Substitutions in a Three-Helix Minibinder for an Alphaproteobacterial Protein

The surface covered by this binder is built mostly from helices, with a few loops at its edge. Greasy patches lie beside charged residues, so a binder needs both a good hydrophobic fit and well-placed charges. The target is a protein of unassigned function from Alphaproteobacteria, and the binder is a minibinder of 88 residues. All structures and effects described here were computed, not measured: each effect rests on how favorable a modelled interface looked.

Target sequence: MPPLIDLPTPPILAEAIRADEAPGALEAMFTARAKREGWSDSQAEWIGRLGVAALDGAVSPTPAAIDRAYKAAGRRLSAGYFNHALDEGKSRLVAFLTVIDLEKQVIMRAGGKPPNYPDQALQTAFRALEEAAARKDSVEEQLATAFLILRQQ
Starting binder sequence: MENLTLKEKIKAGKKALDLIEEYVFARFIEKFGKNKSDELLESYEKFLKASKKAKKKLDSVTGDISWEDIVDIIFFALKYIKKIVFDI

Predicted starting complex, target first:
Amino acid sequence: MPPLIDLPTPPILAEAIRADEAPGALEAMFTARAKREGWSDSQAEWIGRLGVAALDGAVSPTPAAIDRAYKAAGRRLSAGYFNHALDEGKSRLVAFLTVIDLEKQVIMRAGGKPPNYPDQALQTAFRALEEAAARKDSVEEQLATAFLILRQQ
Amino acid sequence: MENLTLKEKIKAGKKALDLIEEYVFARFIEKFGKNKSDELLESYEKFLKASKKAKKKLDSVTGDISWEDIVDIIFFALKYIKKIVFDI
């Protein structure tokens, strides 16, 4: 059995897409496009499978891979997501909540129960994030401080 | 029985980009956790920016769009994922 995240749950839209195209035609389009960019045959075939799976609504990482990747990524990954949200023009509060939403998605993809942080805990953690920024701590240290508070729940 | 409308095709392309973002995120976390590389982080950030641009390009379509066009738009983002998904 493939990992739970990889099981297809075809949306109505993905079924309508398949009705418009012969089986494999979309896969061949992705593969041919990658070959035109100079990708190797094996890489292009892999992109073909990814592209058609994504249009079919079936792309997911494995739960174990998500869990290992999240645990190993640490503060640097969280800082990357936080900074990306700021680059998109989001406030620091929204950027912080984006990192929390990513934690929730990773846990759900791994088959776990996402944490449910009370509003007071979120407010306290964000205040600590802002205090760490005022001390000129790195974004990595700011997030570590905030998440320490959240995990005390 | 009619084919998908323009709006439905655009929505499918944007949803596909969202799913690809989730997949690439998981692969990025796995690799970044093993080797915390600034180069890998830069590749991931370029992918996210390209995916955002691809979604905006889908939103700017004013005429009929072929599946080949949707594939080309999605691939605009995919060209940045090599270091994330392959061992290179």
């Amino acid at each position: 059995m493939p990992p739970l995240i990889d099981l297809p749950t075809p949306p109505i839209l993905a079924e309508a897409i398949r009705a418009d195209e012969a089986p494999g035609a979309l896969e061949a389009m992705f593969t041919a496009r990658a070959k035109r960019e100079g990708w190797s045959d094996s890489q292009a075939e892999w992109i073909g499978r990814l592209g058609v799976a994504a249009l079919d609504g079936a792309v997911s990482p494995t739960p174990a891979a998500i869990d290992r990747a999240y645990k190993a990524a640490g503060r640097r990954l969280s800082a990357g997501y936080f900074n990306h949200a700021l680059d998109e023009g989001k406030s620091r509060l929204v950027a912080f909540l984006t990192v929390i939403d990513l934690e929730k998605q990773v846990i759900m993809r791994a088959g776990g129960k996402p944490p449910n942080y009370p509003d007071q805990a979120l407010q306290t953690a964000f205040r600590a994030l802002e205090e760490a920024a005022a001390r000129k701590d790195s974004v990595e240290e700011q997030l570590a401080t905030a998440f320490l508070i959240l995990r005390q729940q | 029985m009619e084919n998908l409308t323009l709006k439905e095709k655009i929505k499918a392309g944007k949803k596909a980009l969202d799913l690809i973002e989730e997949y690439v995120f998981a692969r990025f976390i796995e690799k970044f956790g093993k080797n915390k590389s600034d180069e890998l982080l830069e590749s991931y950030e370029k992918f996210l920016k390209a995916s955002k641009k691809a979604k905006k390009k889908l939103d700017s379509v004013t005429g009929d769009i072929s599946w080949e066009d949707i594939v080309d738009i999605i691939f605009f983002a995919l060209k940045y994922i090599k270091k994330i998904v392959f061992d290179i």

On the target, Trp39, Gln43 and Trp46 form one patch, Met29, Phe30 and Leu55 a second, and Leu77, Gly80 and Tyr81 a third. Arg33, Glu37 and Arg109 supply charge. The binder met this surface with its first and third helices, while its second lay near the target's Tyr81 and His84. Each trial below changed the template, meaning the best design so far.

The first trial combined isoleucine 20 to methionine, glutamate 22 to glutamine and isoleucine 74 to tyrosine. The variant was predicted to bind more weakly, and the template stayed as it was. Binder Ile20 had packed against target Ala54, and Ile74 against Phe30 and Leu55, while Glu22 only grazed Pro61 and Arg109. The variant's placement was too uncertain for its new contacts to be read. One possible reason is that glutamine gave up a negative charge near the target's positive Arg109.

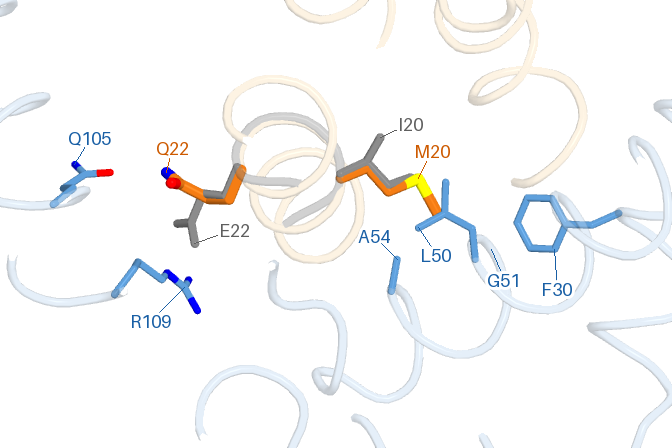
Binder substitutions E22Q and I20M (old gray, new orange) near target residues Ala54 and Arg109 (blue), with the variant laid onto the earlier pose. In every panel, a dashed line is a polar contact in that particular model; a bond that most other predictions lack is treated as absent in the text.

The second trial paired glutamate 22 to aspartate with lysine 79 to arginine. This design was expected to be a stronger binder and became the template. Asp22, on the binder's first helix, now packed on target Pro61 and formed a salt bridge with Arg109. Arg79, on the third helix, formed one with target Glu37, although it also sat near the like-charged Arg33; the old lysine had merely brushed Trp39. The two new salt bridges probably helped, but their shares cannot be separated.

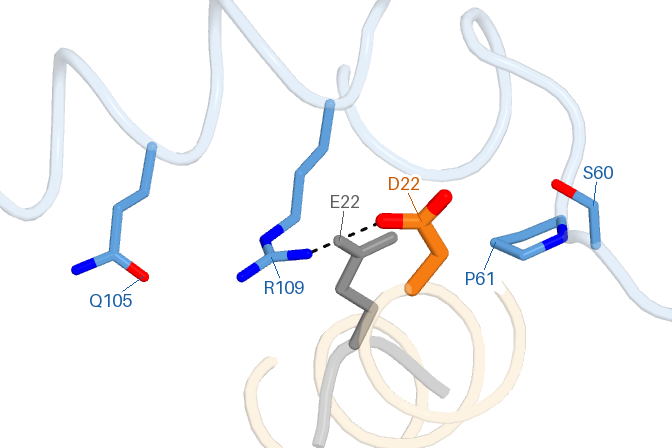
Binder substitution E22D near target residues Pro61 and Arg109.

In the third trial, leucine 19 became arginine and valine 85 became phenylalanine. The variant was predicted to bind about as tightly as the template, which was kept. Leu19 had packed on target Ala54, Gly57 and Val59; the side chain of Arg19 kept Gly57 and hydrogen-bonded to the backbone of Ala54. Position 85 packed on Trp46 before and after. The new hydrogen bond may have offset the lost greasy contact.

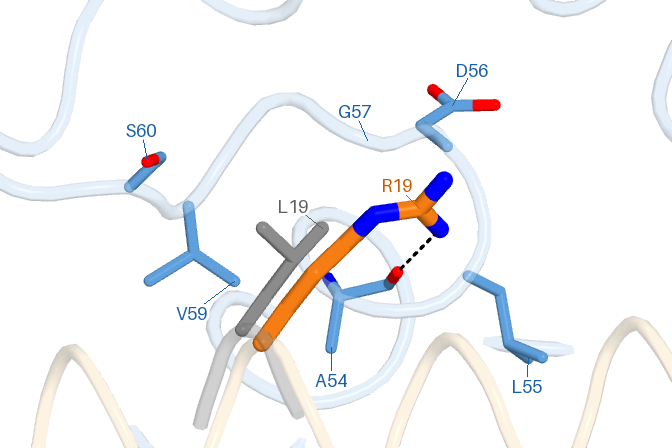
Binder substitution L19R near target residues Ala54, Gly57 and Val59.

The fourth trial made three substitutions: alanine 26 to valine, phenylalanine 32 to tyrosine and lysine 36 to serine. The result was predicted to bind more tightly, and it replaced the template. Val26 kept the contact with target Pro61 and added Ile66. Tyr32 still packed on Leu77 and Gly80, reached Tyr81, and hydrogen-bonded to the backbone of Gly80. Ser36 gave up the lysine's packing on Arg76. The gain plausibly came from added contact on the first helix, though no single substitution can claim it.

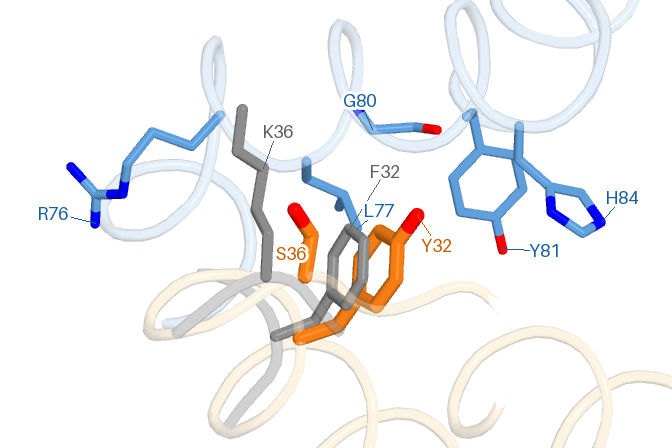
Binder substitutions F32Y and K36S near target residues Arg76, Leu77, Gly80 and Tyr81.

The fifth trial reversed two earlier changes, aspartate 22 to glutamate and tyrosine 32 to phenylalanine. It was expected to be a weaker binder, so the template was retained. Glu22 still packed on target Pro61 and hydrogen-bonded to Ser60, but lost the salt bridge with Arg109. Phe32 kept its packing on Leu77, Gly80 and Tyr81 without the hydrogen bond to Gly80. Losing these polar links is a likely reason.

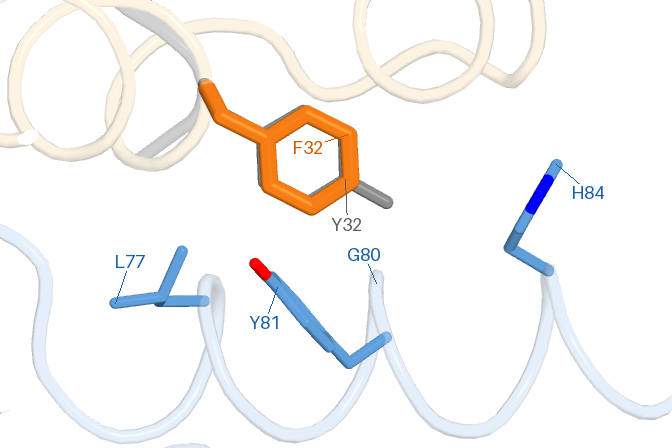
Binder substitution Y32F near target residues Leu77, Gly80 and Tyr81.

The sixth trial joined methionine 1 to glutamate, glutamate 2 to methionine and valine 71 to threonine. Weaker binding was predicted, and the template did not change. The first two residues had little contact with the target either way. Thr71, on the third helix, still packed on target Met29 and Phe30, but it put a polar group against greasy side chains, which may have cost something.

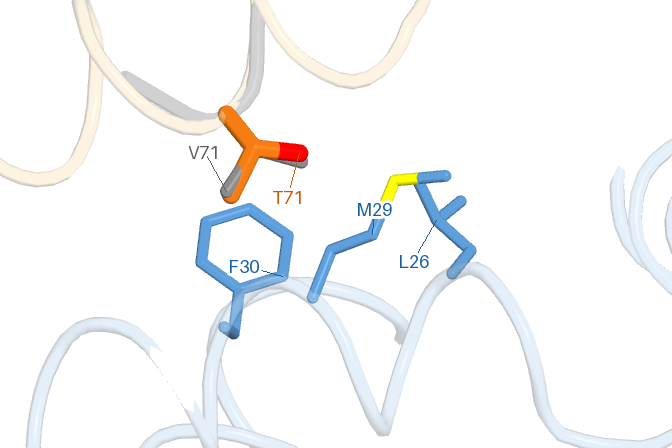
Binder substitution V71T near target residues Met29 and Phe30.

In the seventh trial, isoleucine 29 became proline and phenylalanine 86 became isoleucine. The variant was predicted to bind far more weakly and was set aside. Ile29 had packed on target Ala69, Tyr70 and Leu77, and Phe86 on Met1, Pro2, Trp39, Gln43 and Trp46. No trustworthy placement emerged for the variant. Proline tends to disrupt a helix, and position 29 lies within one, so this is a reasonable suspect.

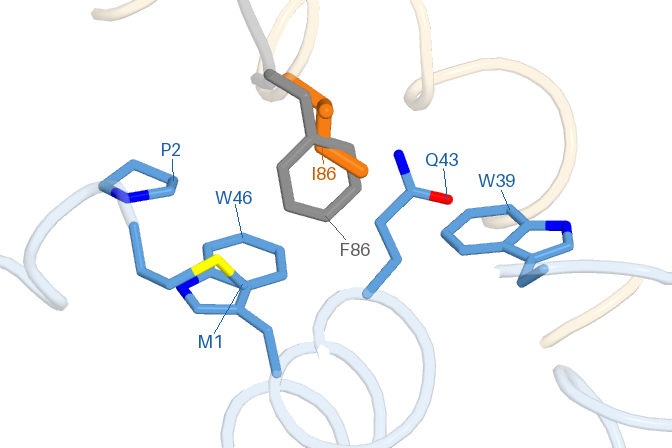
Binder substitution F86I near target residues Pro2, Trp39, Gln43 and Trp46, with the variant laid onto the earlier pose.

The eighth trial brought together isoleucine 29 to alanine, glutamate 68 to glutamine and valine 85 to phenylalanine. This design was predicted to bind far more tightly and became the new template. Ala29 kept only target Ala69, giving up Tyr70 and Leu77, while the binder's Phe25 gained Tyr70 and its Phe28 gained Leu77. Gln68 stayed on Met29, and Phe85 added Pro2 to Trp46. The smaller alanine may have let the neighboring aromatics settle closer, but the three effects cannot be told apart.

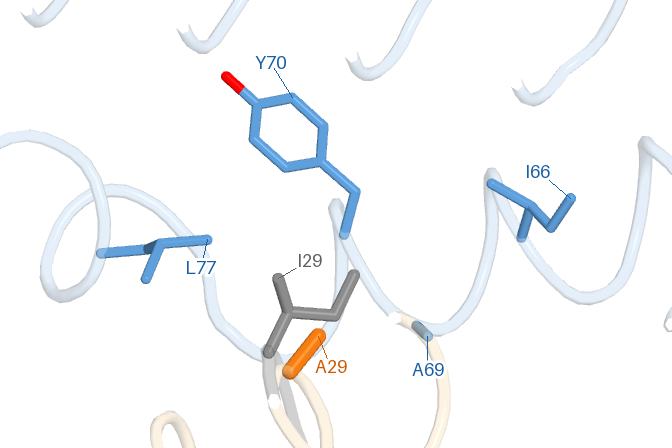
Binder substitution I29A near target residues Ala69, Tyr70 and Leu77.

The ninth trial changed methionine 1 to tyrosine and arginine 79 to lysine. It was expected to be a far weaker binder, and the template stood. Tyr1 gained packing on target Leu26, whereas Lys79 lost the salt bridge with Glu37 and only skimmed Trp39. That lost salt bridge is the likeliest cost visible in the contacts.

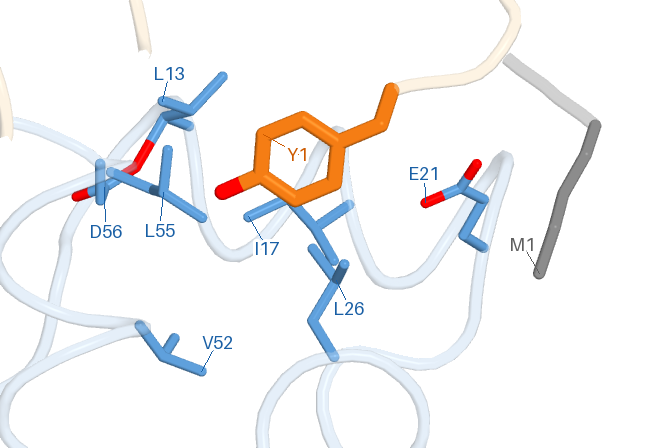
Binder substitution M1Y near target residues Leu13, Ile17 and Leu26, with the old binder laid onto the new pose.

The tenth trial combined leucine 41 to alanine, lysine 82 to tyrosine and phenylalanine 86 to tyrosine. Far weaker binding was predicted, and the template remained in place. Ala41, on the second helix, kept target His84 but lost Gly80 and Tyr81. Tyr82 still packed on Trp39 and gained packing and a hydrogen bond with Gln43. Tyr86 lost Pro2 and Trp46. The reduced greasy contact at 41 and 86 probably outweighed the gain at 82.

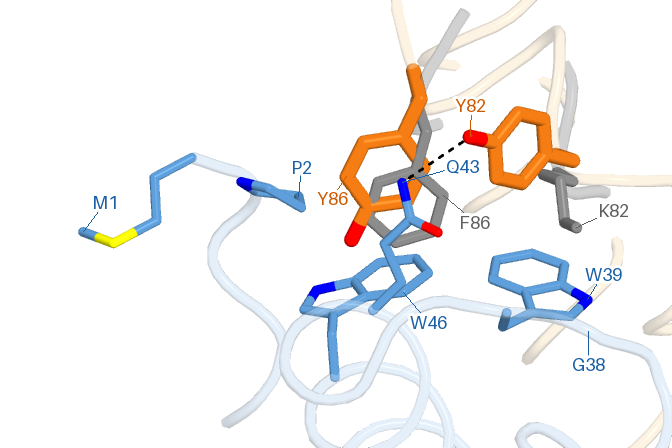
Binder substitutions F86Y and K82Y near target residues Pro2, Trp39, Gln43 and Trp46.

In the eleventh trial, isoleucine 20 became leucine, aspartate 72 became glutamate and isoleucine 88 became valine. The variant was predicted to bind about as tightly as the template, which was not replaced. Leu20 kept target Ala54 and added Leu50. Glu72 held the salt bridge with Arg33, and residue 88 had no steady contact before or after. These substitutions conserved charge and greasiness, which fits the small effect.

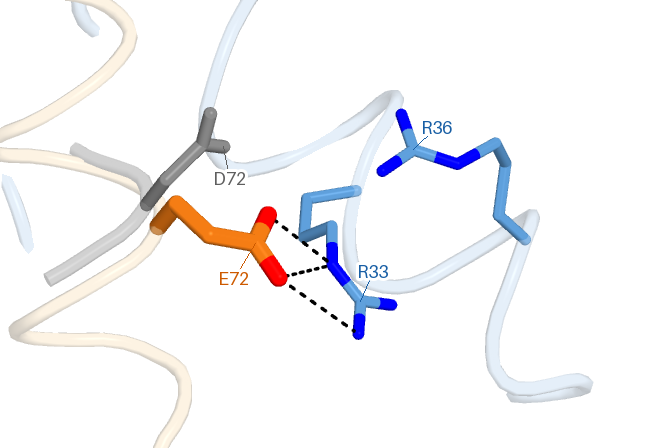
Binder substitution D72E near target residues Arg33 and Arg36.

The twelfth trial tested leucine 41 to tryptophan, lysine 82 to isoleucine and phenylalanine 86 to threonine. The variant was predicted to bind more weakly, leaving the template unchanged. Trp41 kept target Gly80, Tyr81 and His84 and added a hydrogen bond to His84; Ile82 kept Trp39 and gained Gln43. Thr86, however, lost both tryptophans, Trp39 and Trp46. Replacing a large aromatic with a small polar residue there is a plausible cause.

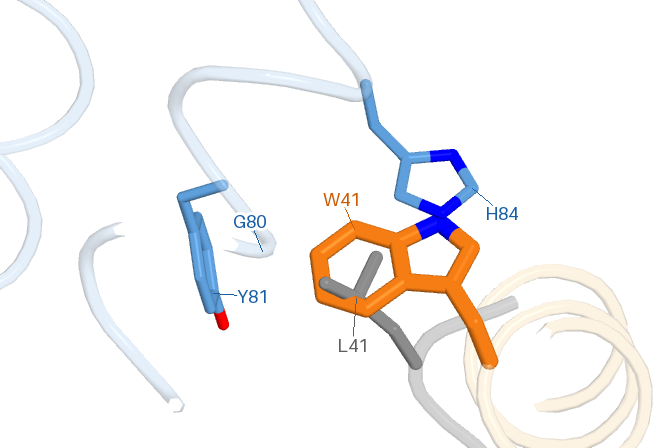
Binder substitution L41W near target residues Gly80, Tyr81 and His84.

The thirteenth trial paired glycine 33 to isoleucine with leucine 78 to threonine. It was expected to be a far weaker binder, and the template was kept. Gly33 had hydrogen-bonded through its backbone to target Arg76; Ile33 packed on Ala72 instead. Thr78 lost Phe30 and just touched Ile47. The whole binder also shifted, and Arg79 lost its salt bridge with Glu37. Bulk at 33 and polarity at 78 may both have contributed.

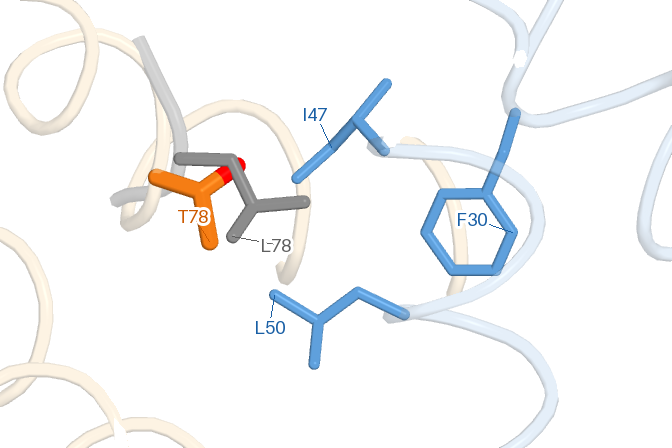
Binder substitution L78T near target residues Phe30 and Ile47.

The fourteenth trial put together alanine 12 to methionine, phenylalanine 25 to leucine and glutamate 45 to serine. Far weaker binding was predicted, so the template carried on. Met12 gained packing on target Leu55. Leu25 kept Val106 but lost Ile66, Tyr70 and Arg109, and Ser45 lost both the packing and the hydrogen bond with Tyr81. The smaller side chains at 25 and 45 probably left contact unfilled.

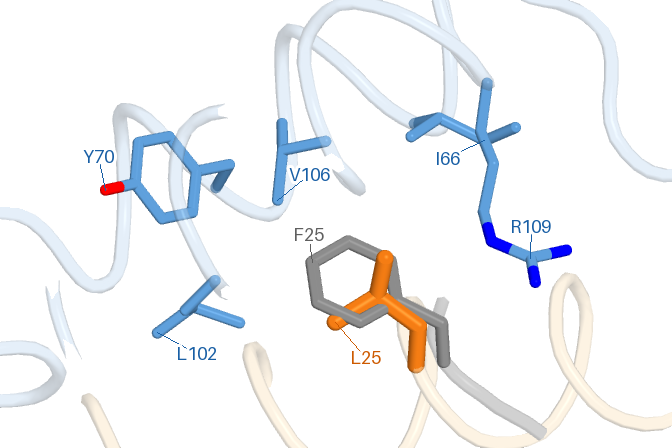
Binder substitution F25L near target residues Ile66, Tyr70, Val106 and Arg109.

The fifteenth trial changed phenylalanine 28 to leucine, aspartate 72 to arginine and phenylalanine 85 to valine. The variant was predicted to bind far more weakly and was not adopted. Leu28 lost target Leu77 and Tyr81, while Val85 kept Pro2 and Trp46. Arg72 replaced a salt bridge with Arg33 by a clash of like charges, a likely contributor. The binder's placement shifted too, which blurs the comparison.

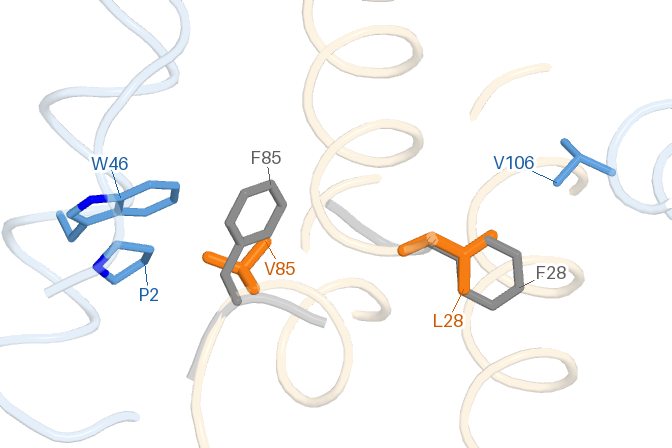
Binder substitutions F85V and F28L near target residues Pro2, Trp46 and Val106, with the old binder laid onto the new pose.

In the sixteenth trial, leucine 48 became glutamate and isoleucine 74 became phenylalanine. Weaker binding was expected, and the template held. Glu48 formed a salt bridge with target Arg109, but the binder's Glu21 lost its own to the same residue. Phe74 packed on Phe30 and Leu55, just as Ile74 had. The new charge pair may therefore have brought little net gain; the contacts do not fully explain the drop.

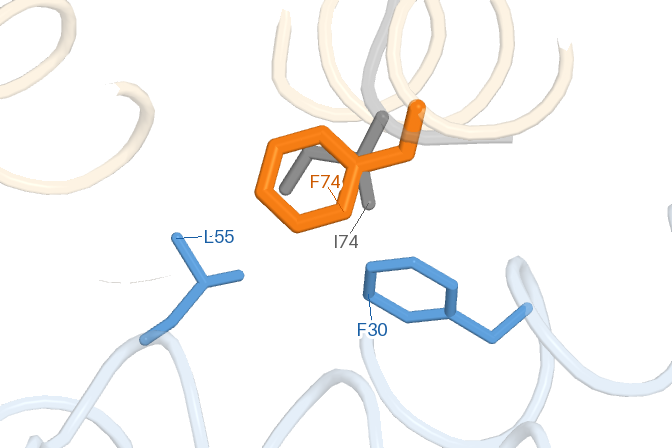
Binder substitution I74F near target residues Phe30 and Leu55.

The seventeenth trial made leucine 19 to methionine, leucine 41 to valine and glutamine 68 to glutamate. The variant was predicted to bind more weakly, and the template was again kept. Met19 exchanged target Ala58 for Val59, Val41 lost Gly80, and Glu68 still packed on Met29. The shorter valine may have filled its site less well, but the contact changes were small.

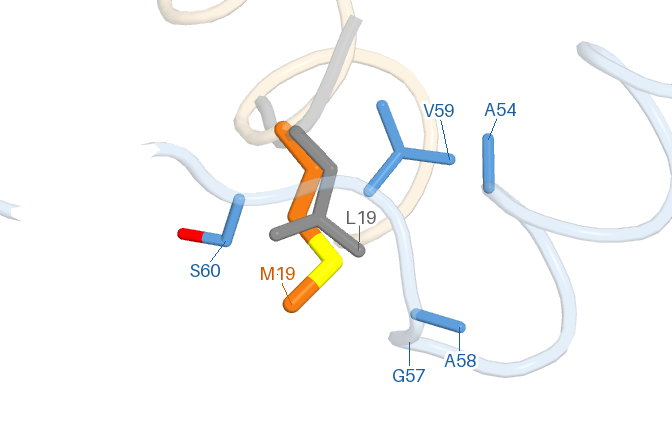
Binder substitution L19M near target residues Gly57, Ala58, Val59 and Ser60.

The best design overall was the one from the eighth trial, predicted to bind far more tightly than the starting design. It differs from the start at eight positions: Asp22, Val26, Ala29, Tyr32, Ser36, Gln68, Arg79 and Phe85.

Final binder sequence: MENLTLKEKIKAGKKALDLIEDYVFVRFAEKYGKNSSDELLESYEKFLKASKKAKKKLDSVTGDISWQDIVDIIFFALRYIKKIFFDI

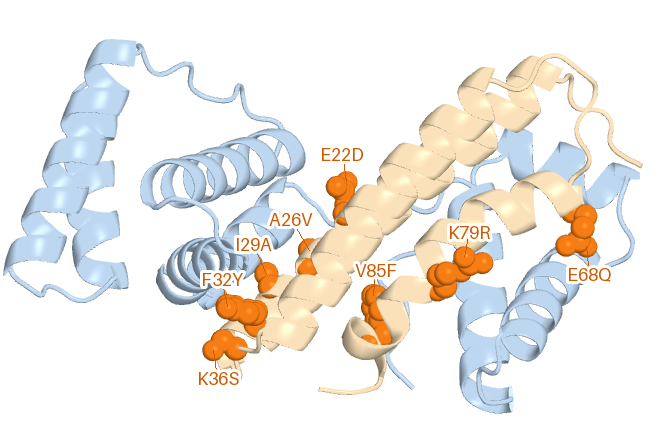
The whole final complex, with the target in pale blue, the binder in pale orange and the side chains that differ from the start as orange spheres.

What does this target want from a binder? Every trial changed several residues at once, so these lessons are what the predictions favor, not proof for any single position. On the first helix, they favor aspartate at 22, facing target Arg109, and phenylalanine at 25 and 28, packing around Tyr70, Leu77 and Tyr81. Small alanine suits position 29, where proline looks risky, and glycine suits 33. Position 19 is more forgiving, since arginine there accompanied no clear change.

On the second helix, leucine at 41 fits against Gly80, Tyr81 and His84; alanine, tryptophan and valine all appeared in weaker variants. On the third, greasy side chains suit 71, 74 and 78, near Phe30, and phenylalanine suits 86, beside Trp39 and Trp46. A negative charge at 72 pairs with Arg33, and arginine at 79 pairs with Glu37. Phenylalanine at 85 remains less certain, as it appeared once without clear benefit and once in the best design. The main things to avoid are polar groups in the greasy patches, shrunken aromatics, and positive charge at 72.